Substitutions in a minibinder directed at an SRPBCC family protein

The target is a bacterial SRPBCC family protein, with the sequence: MPNFSRTVTVNTDIDSAFGFLSDFRNLEKWAEGDEGELITKEPLRQGSVFKVKTHFNNKPREYNYEIIEWGPPLRVSLQASTSIFTIVDTIFLSANSKGTEVTYSVDIKYKFPFFVLGIFVGPIFNKLMDKQIKNLEAVLGPVQD

The starting minibinder has 71 residues: DPMFQLLAKEVFDLTDGFAEVIKRIKDPDRLRRYQARAASGFNQFKSHFEAGEDQKALGVFRAARASLLTE

All structures and binding outcomes described here come from computational prediction rather than measurement.

The first candidate carries Phe42Tyr in helix 2 of the binder, where the original ring rests against target Val116, Ile119 and Phe120. For this variant, the predicted binding affinity declines. The complex can no longer be modelled reliably, so the contacts of the tyrosine are unknown. One reading is that this nonpolar patch has no room for an added hydroxyl. The starting design remains the running best.

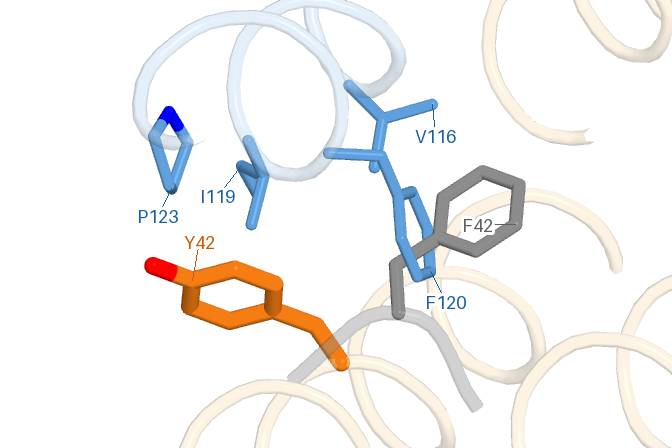
Phe42Tyr, with the old side chain in gray, the new one in orange, and target Val116, Ile119, Phe120 and Pro123 in blue. Only one of the repeated predictions is pictured each time, with dashes for its possible hydrogen bonds; the text counts only contacts that most of the models share.

Further along helix 2, Phe49Asp replaces a ring that lies against target Pro123, Ile124 and Lys127. The variant has lower computed affinity than the running best and yields no trustworthy bound arrangement. Aspartate might in principle pair with the lysine, but a short, charged side chain is probably a poor cover for proline and isoleucine.

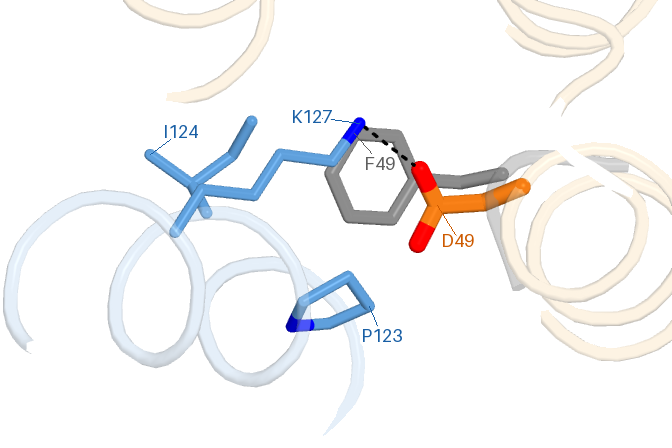
Phe49Asp beside target Pro123, Ile124 and Lys127.

In helix 3, Asp54Leu removes the binder carboxylate that forms a salt bridge with target Lys127. The variant is expected to bind on par with the running best. Leucine finds no lasting partner, and the binder shifts, moving its Phe4 and Leu7 onto target Phe120. The salt bridge seems dispensable, although the new packing may offset its loss. The substitution is not retained.

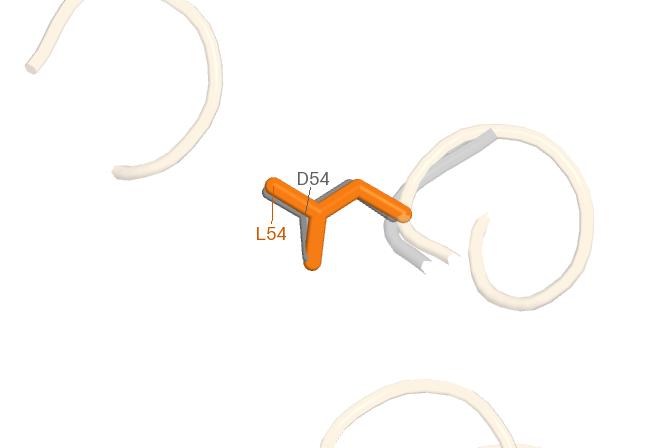
Asp54Leu, with the old binder laid onto the new pose and no target residue near enough to draw.

The next candidate combines Val11Phe in helix 1 with Ala39Met in helix 2. The valine sits among target Phe120, Val121 and Ile124, while the alanine only grazes target Val116 and Ile119. For the double variant, modelled affinity falls, and the placement of the binder becomes uncertain. Both side chains grow, making crowding plausible, but their effects cannot be separated.

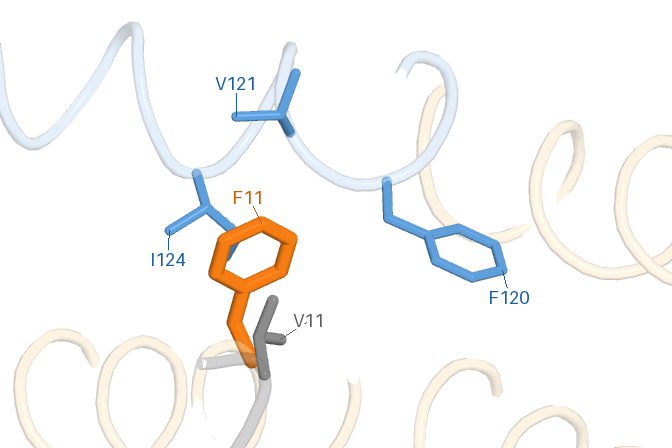
Val11Phe among target Phe120, Val121 and Ile124.

Leu14Ile alters a helix 1 residue that has no consistent contact with the target. Predicted affinity is similar to that of the running best. Isoleucine reaches target Phe120, while binder Asp13 loses its packing against target Asn57. Exchanging these similarly hydrophobic isomers appears to matter little, and leucine stays.

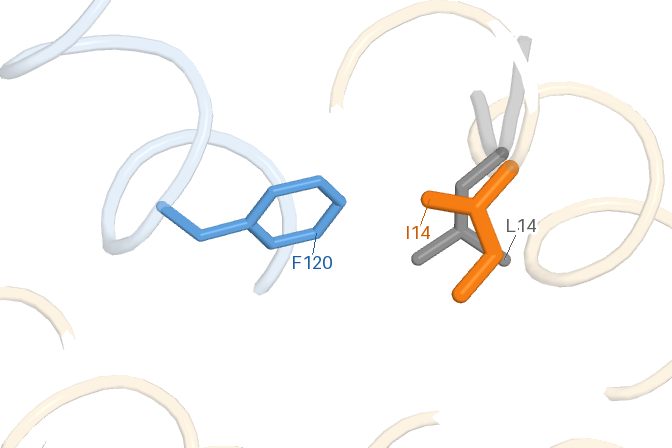
Leu14Ile next to target Phe120.

Phe42Gly removes the helix 2 side chain that meets target Val116, Ile119 and Phe120. This variant is predicted to bind far more strongly than the running best and takes its place. Glycine only brushes target Ile119 and Phe120, and binder Leu7 and Asp13 also give up some packing, so added contacts do not explain the gain. Together with the tyrosine result, it suggests that a ring here crowds the target helix, and that relieving this outweighs the usual cost of placing glycine in a helix.

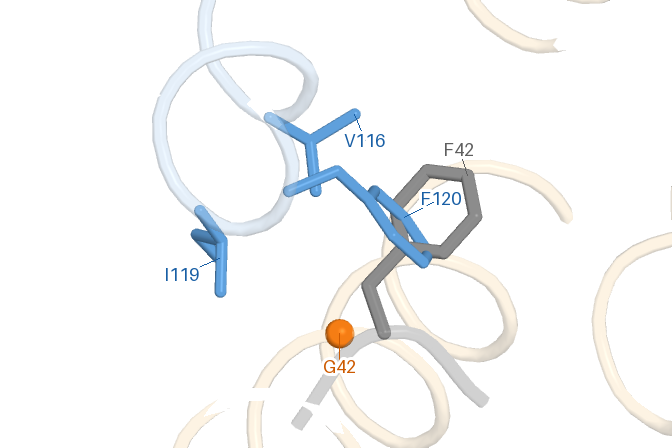
Phe42Gly opposite target Val116, Ile119 and Phe120.

With Gly42 in place, binder Leu14 touches target Phe120, and the next candidate introduces Leu14Pro. For this variant, computed affinity drops sharply. The binder settles differently, leaving the proline in faint contact with target Lys59 and Arg61 and drawing binder Val11 away from target Phe120 and Val121. Unlike leucine or isoleucine, proline cannot donate a backbone hydrogen bond, and it probably distorts helix 1.

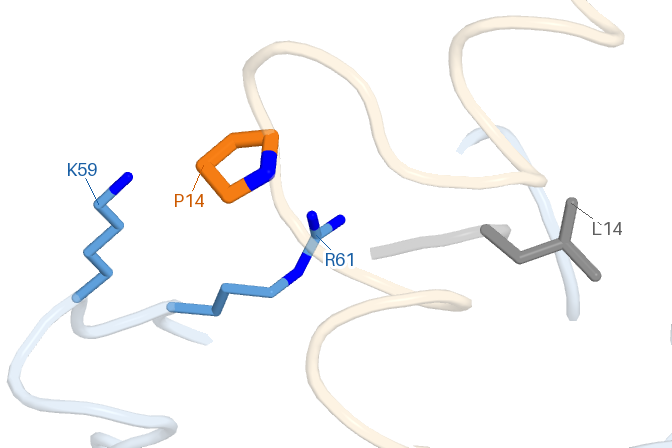
Leu14Pro near target Lys59 and Arg61, with the old binder laid onto the new pose.

Ala8Met lengthens a helix 1 side chain that touches target Phe56. The variant has much the same modelled affinity as the running best. Methionine keeps that contact and extends to target Ile124, but binder Phe12 loses its hold on target Ile124 and Leu128. Packing seems merely to be redistributed between neighbours, and alanine is kept.

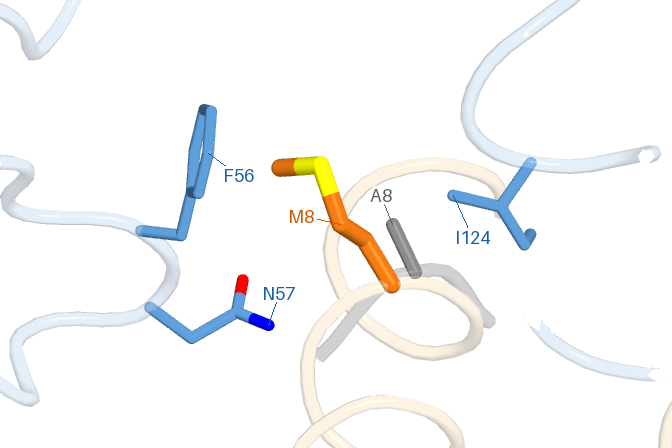
Ala8Met with target Phe56, Asn57 and Ile124.

In helix 3 of the binder, Phe61Leu replaces a ring that leans on target Phe120. The variant is expected to bind more strongly and becomes the running best. Leucine preserves the contact, while binder Thr15 now meets target Phe120 and Val121, and binder Ala8 reaches target Ile124. Although binder Phe12 and Phe18 lose some packing, the smaller side chain may let helix 1 fit more closely against the target.

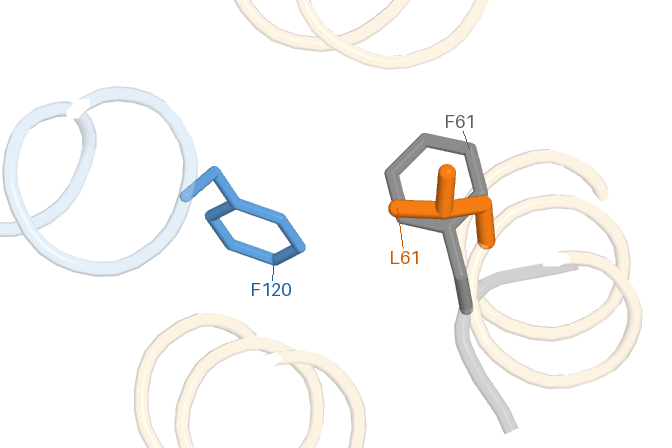
Phe61Leu against target Phe120.

On the design carrying Gly42 and Leu61, Gln35Ile removes a helix 2 amide that hydrogen bonds to the backbone of target Pro113. For this variant, predicted affinity holds steady. Isoleucine lies against target Val116 instead, so a nonpolar contact apparently compensates for the lost bond. The running best is unchanged.

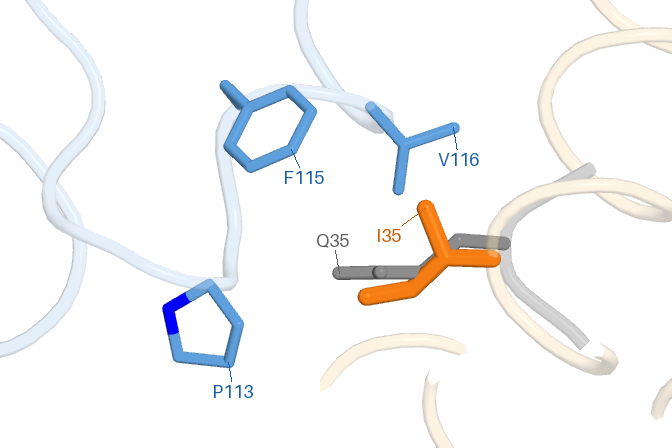
Gln35Ile near target Pro113, Phe115 and Val116.

Ile22Asn places a polar side chain in helix 1, where isoleucine contacts the target loop residues Pro113 and Phe114. Computed affinity is lower than that of the running best. Asparagine retains only the Phe114 contact, and binder Thr15 and Phe18 both part from target Phe120. The isoleucine probably acts as a hydrophobic anchor that also positions the preceding turns of the helix.

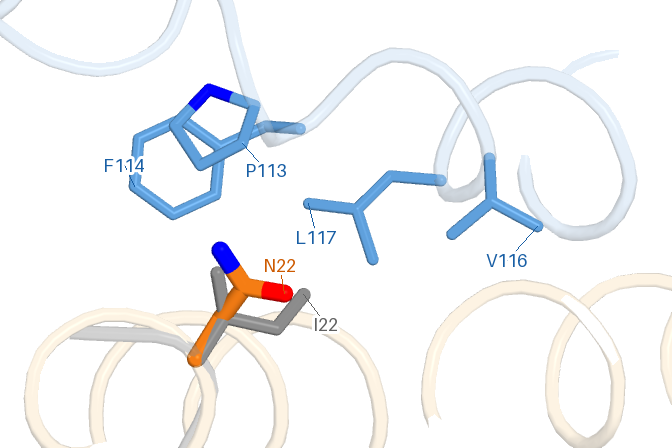
Ile22Asn with target Pro113, Phe114, Val116 and Leu117.

At the adjacent position, Lys23Glu reverses the charge of a side chain lying along target Phe114. The variant is predicted to bind about as well as the running best, and lysine is retained. Glutamate makes the same contact, which suggests that the ring meets the methylene groups common to both residues and is largely indifferent to their charge.

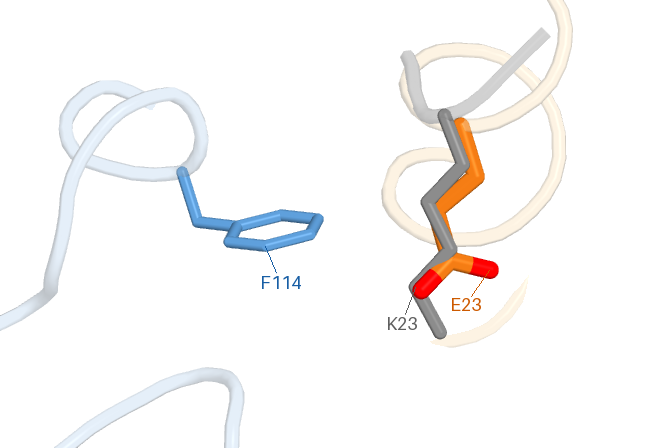
Lys23Glu alongside target Phe114.

Gln35Leu returns to the helix 2 glutamine and its hydrogen bond with the backbone of target Pro113. For this variant, modelled affinity is essentially unchanged. Like isoleucine, leucine settles on target Val116, and the exchange of a polar bond for aliphatic packing again appears even. Glutamine stays.

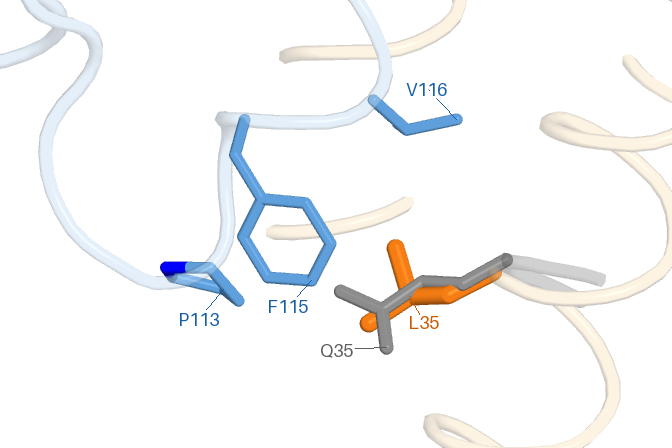
Gln35Leu near target Pro113, Phe115 and Val116.

Another candidate pairs Phe12Asp in helix 1 with Gly41Tyr in helix 2. The phenylalanine contacts target Phe56, Val121 and Ile124, whereas the glycine scarcely reaches target Phe120. Predicted affinity is higher than that of the running best, and both substitutions are carried forward. Asp12 still touches target Phe56, and adds a hydrogen bond to target Asn57 and salt bridges with target Lys59 and Arg61. Tyr41 rests against target Phe120. Charge pairing and aromatic packing could each outweigh the nonpolar contacts lost at binder positions 8, 12 and 18, but neither substitution is tested alone, so the gain belongs to the pair.

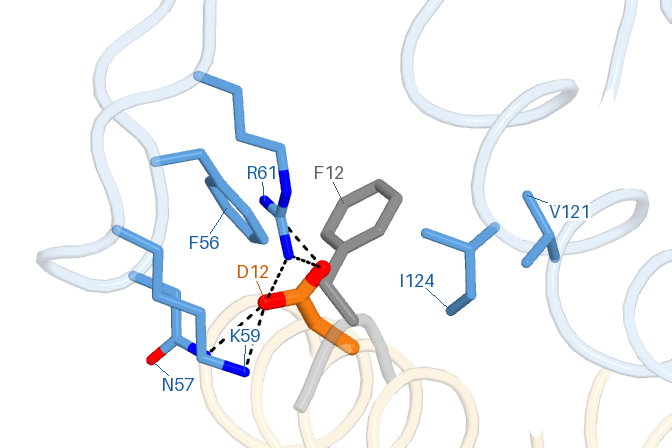
Phe12Asp with target Phe56, Asn57, Lys59, Arg61, Val121 and Ile124.

Phe49Tyr adds a hydroxyl to the helix 2 ring that covers target Pro123, Ile124 and Lys127. The variant is expected to match the running best in binding and is not adopted. Tyrosine keeps only the Pro123 contact, so contacts alone do not account for the tolerance. Set beside the aspartate result, it suggests that a large, uncharged ring is sufficient here.

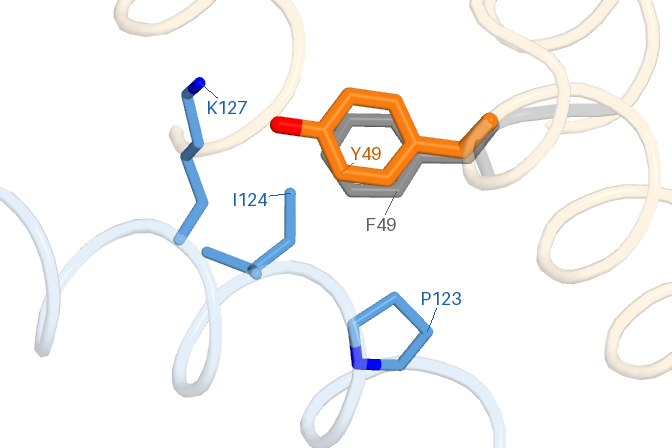
Phe49Tyr beside target Pro123, Ile124 and Lys127.

Gln35Phe puts an aromatic ring in place of the glutamine that bonds to the backbone of target Pro113. For this variant, computed affinity declines. The ring contacts target Pro113 and Val116, and binder Phe18 regains target Leu117, but binder Leu31 loses its contact with the proline. Since isoleucine and leucine are tolerated, the bulk of the ring is a likelier cause than the missing hydrogen bond.

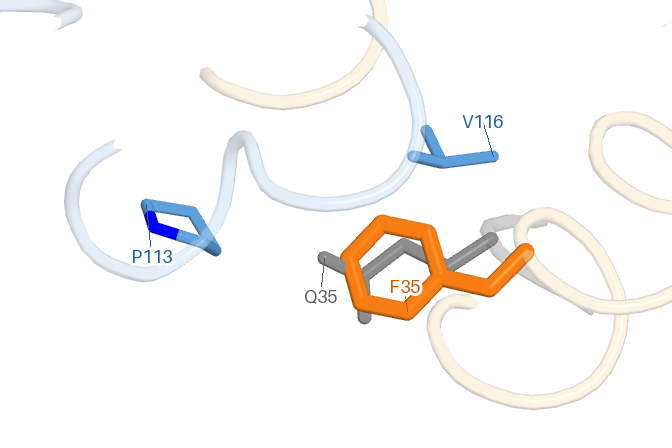
Gln35Phe against target Pro113 and Val116.

The best design overall carries Phe12Asp, Gly41Tyr, Phe42Gly and Phe61Leu. It ranks far above the start in predicted binding, and its interface is modelled with confidence. Its sequence is: DPMFQLLAKEVDDLTDGFAEVIKRIKDPDRLRRYQARAASYGNQFKSHFEAGEDQKALGVLRAARASLLTE

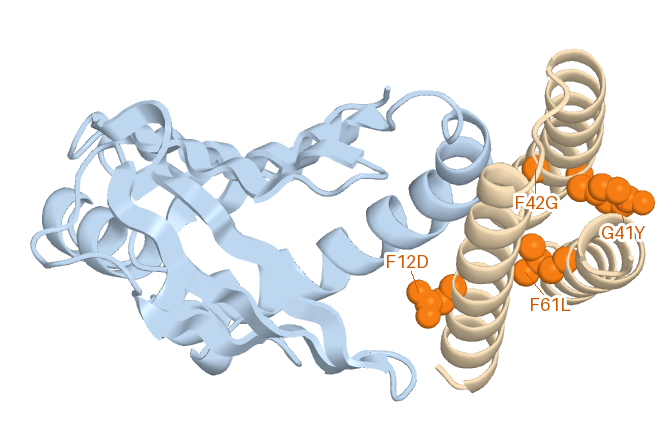
The final complex, with the target in pale blue, the binder in pale orange and the side chains that differ from the start as orange spheres.

The predictions favor a binder that surrounds the hydrophobic target helix at Phe120 and Ile124 without crowding it. Binder Val11, Leu14, Thr15, Phe18, Tyr41, Phe45 and Leu61 gather around target Phe120, while binder Phe4 and Phe49 extend the cover toward target Lys127. Fit appears to matter more than size: glycine is strongly preferred to an aromatic residue at position 42, and leucine is preferred to phenylalanine at binder position 61, whereas position 49 accepts either ring tried.

On one side of this core, the models favor hydrophobic Ile22 against target Pro113 and Phe114, with glutamine or a medium aliphatic residue at position 35. On the other, they place acidic Asp12, Asp13 and Asp16 against the basic patch of target Lys59 and Arg61, although Asp12 is supported only together with Tyr41. They disfavor proline at binder position 14, short polar or charged residues at 22 and 49, phenylalanine at 35, and the joint enlargement of positions 11 and 39.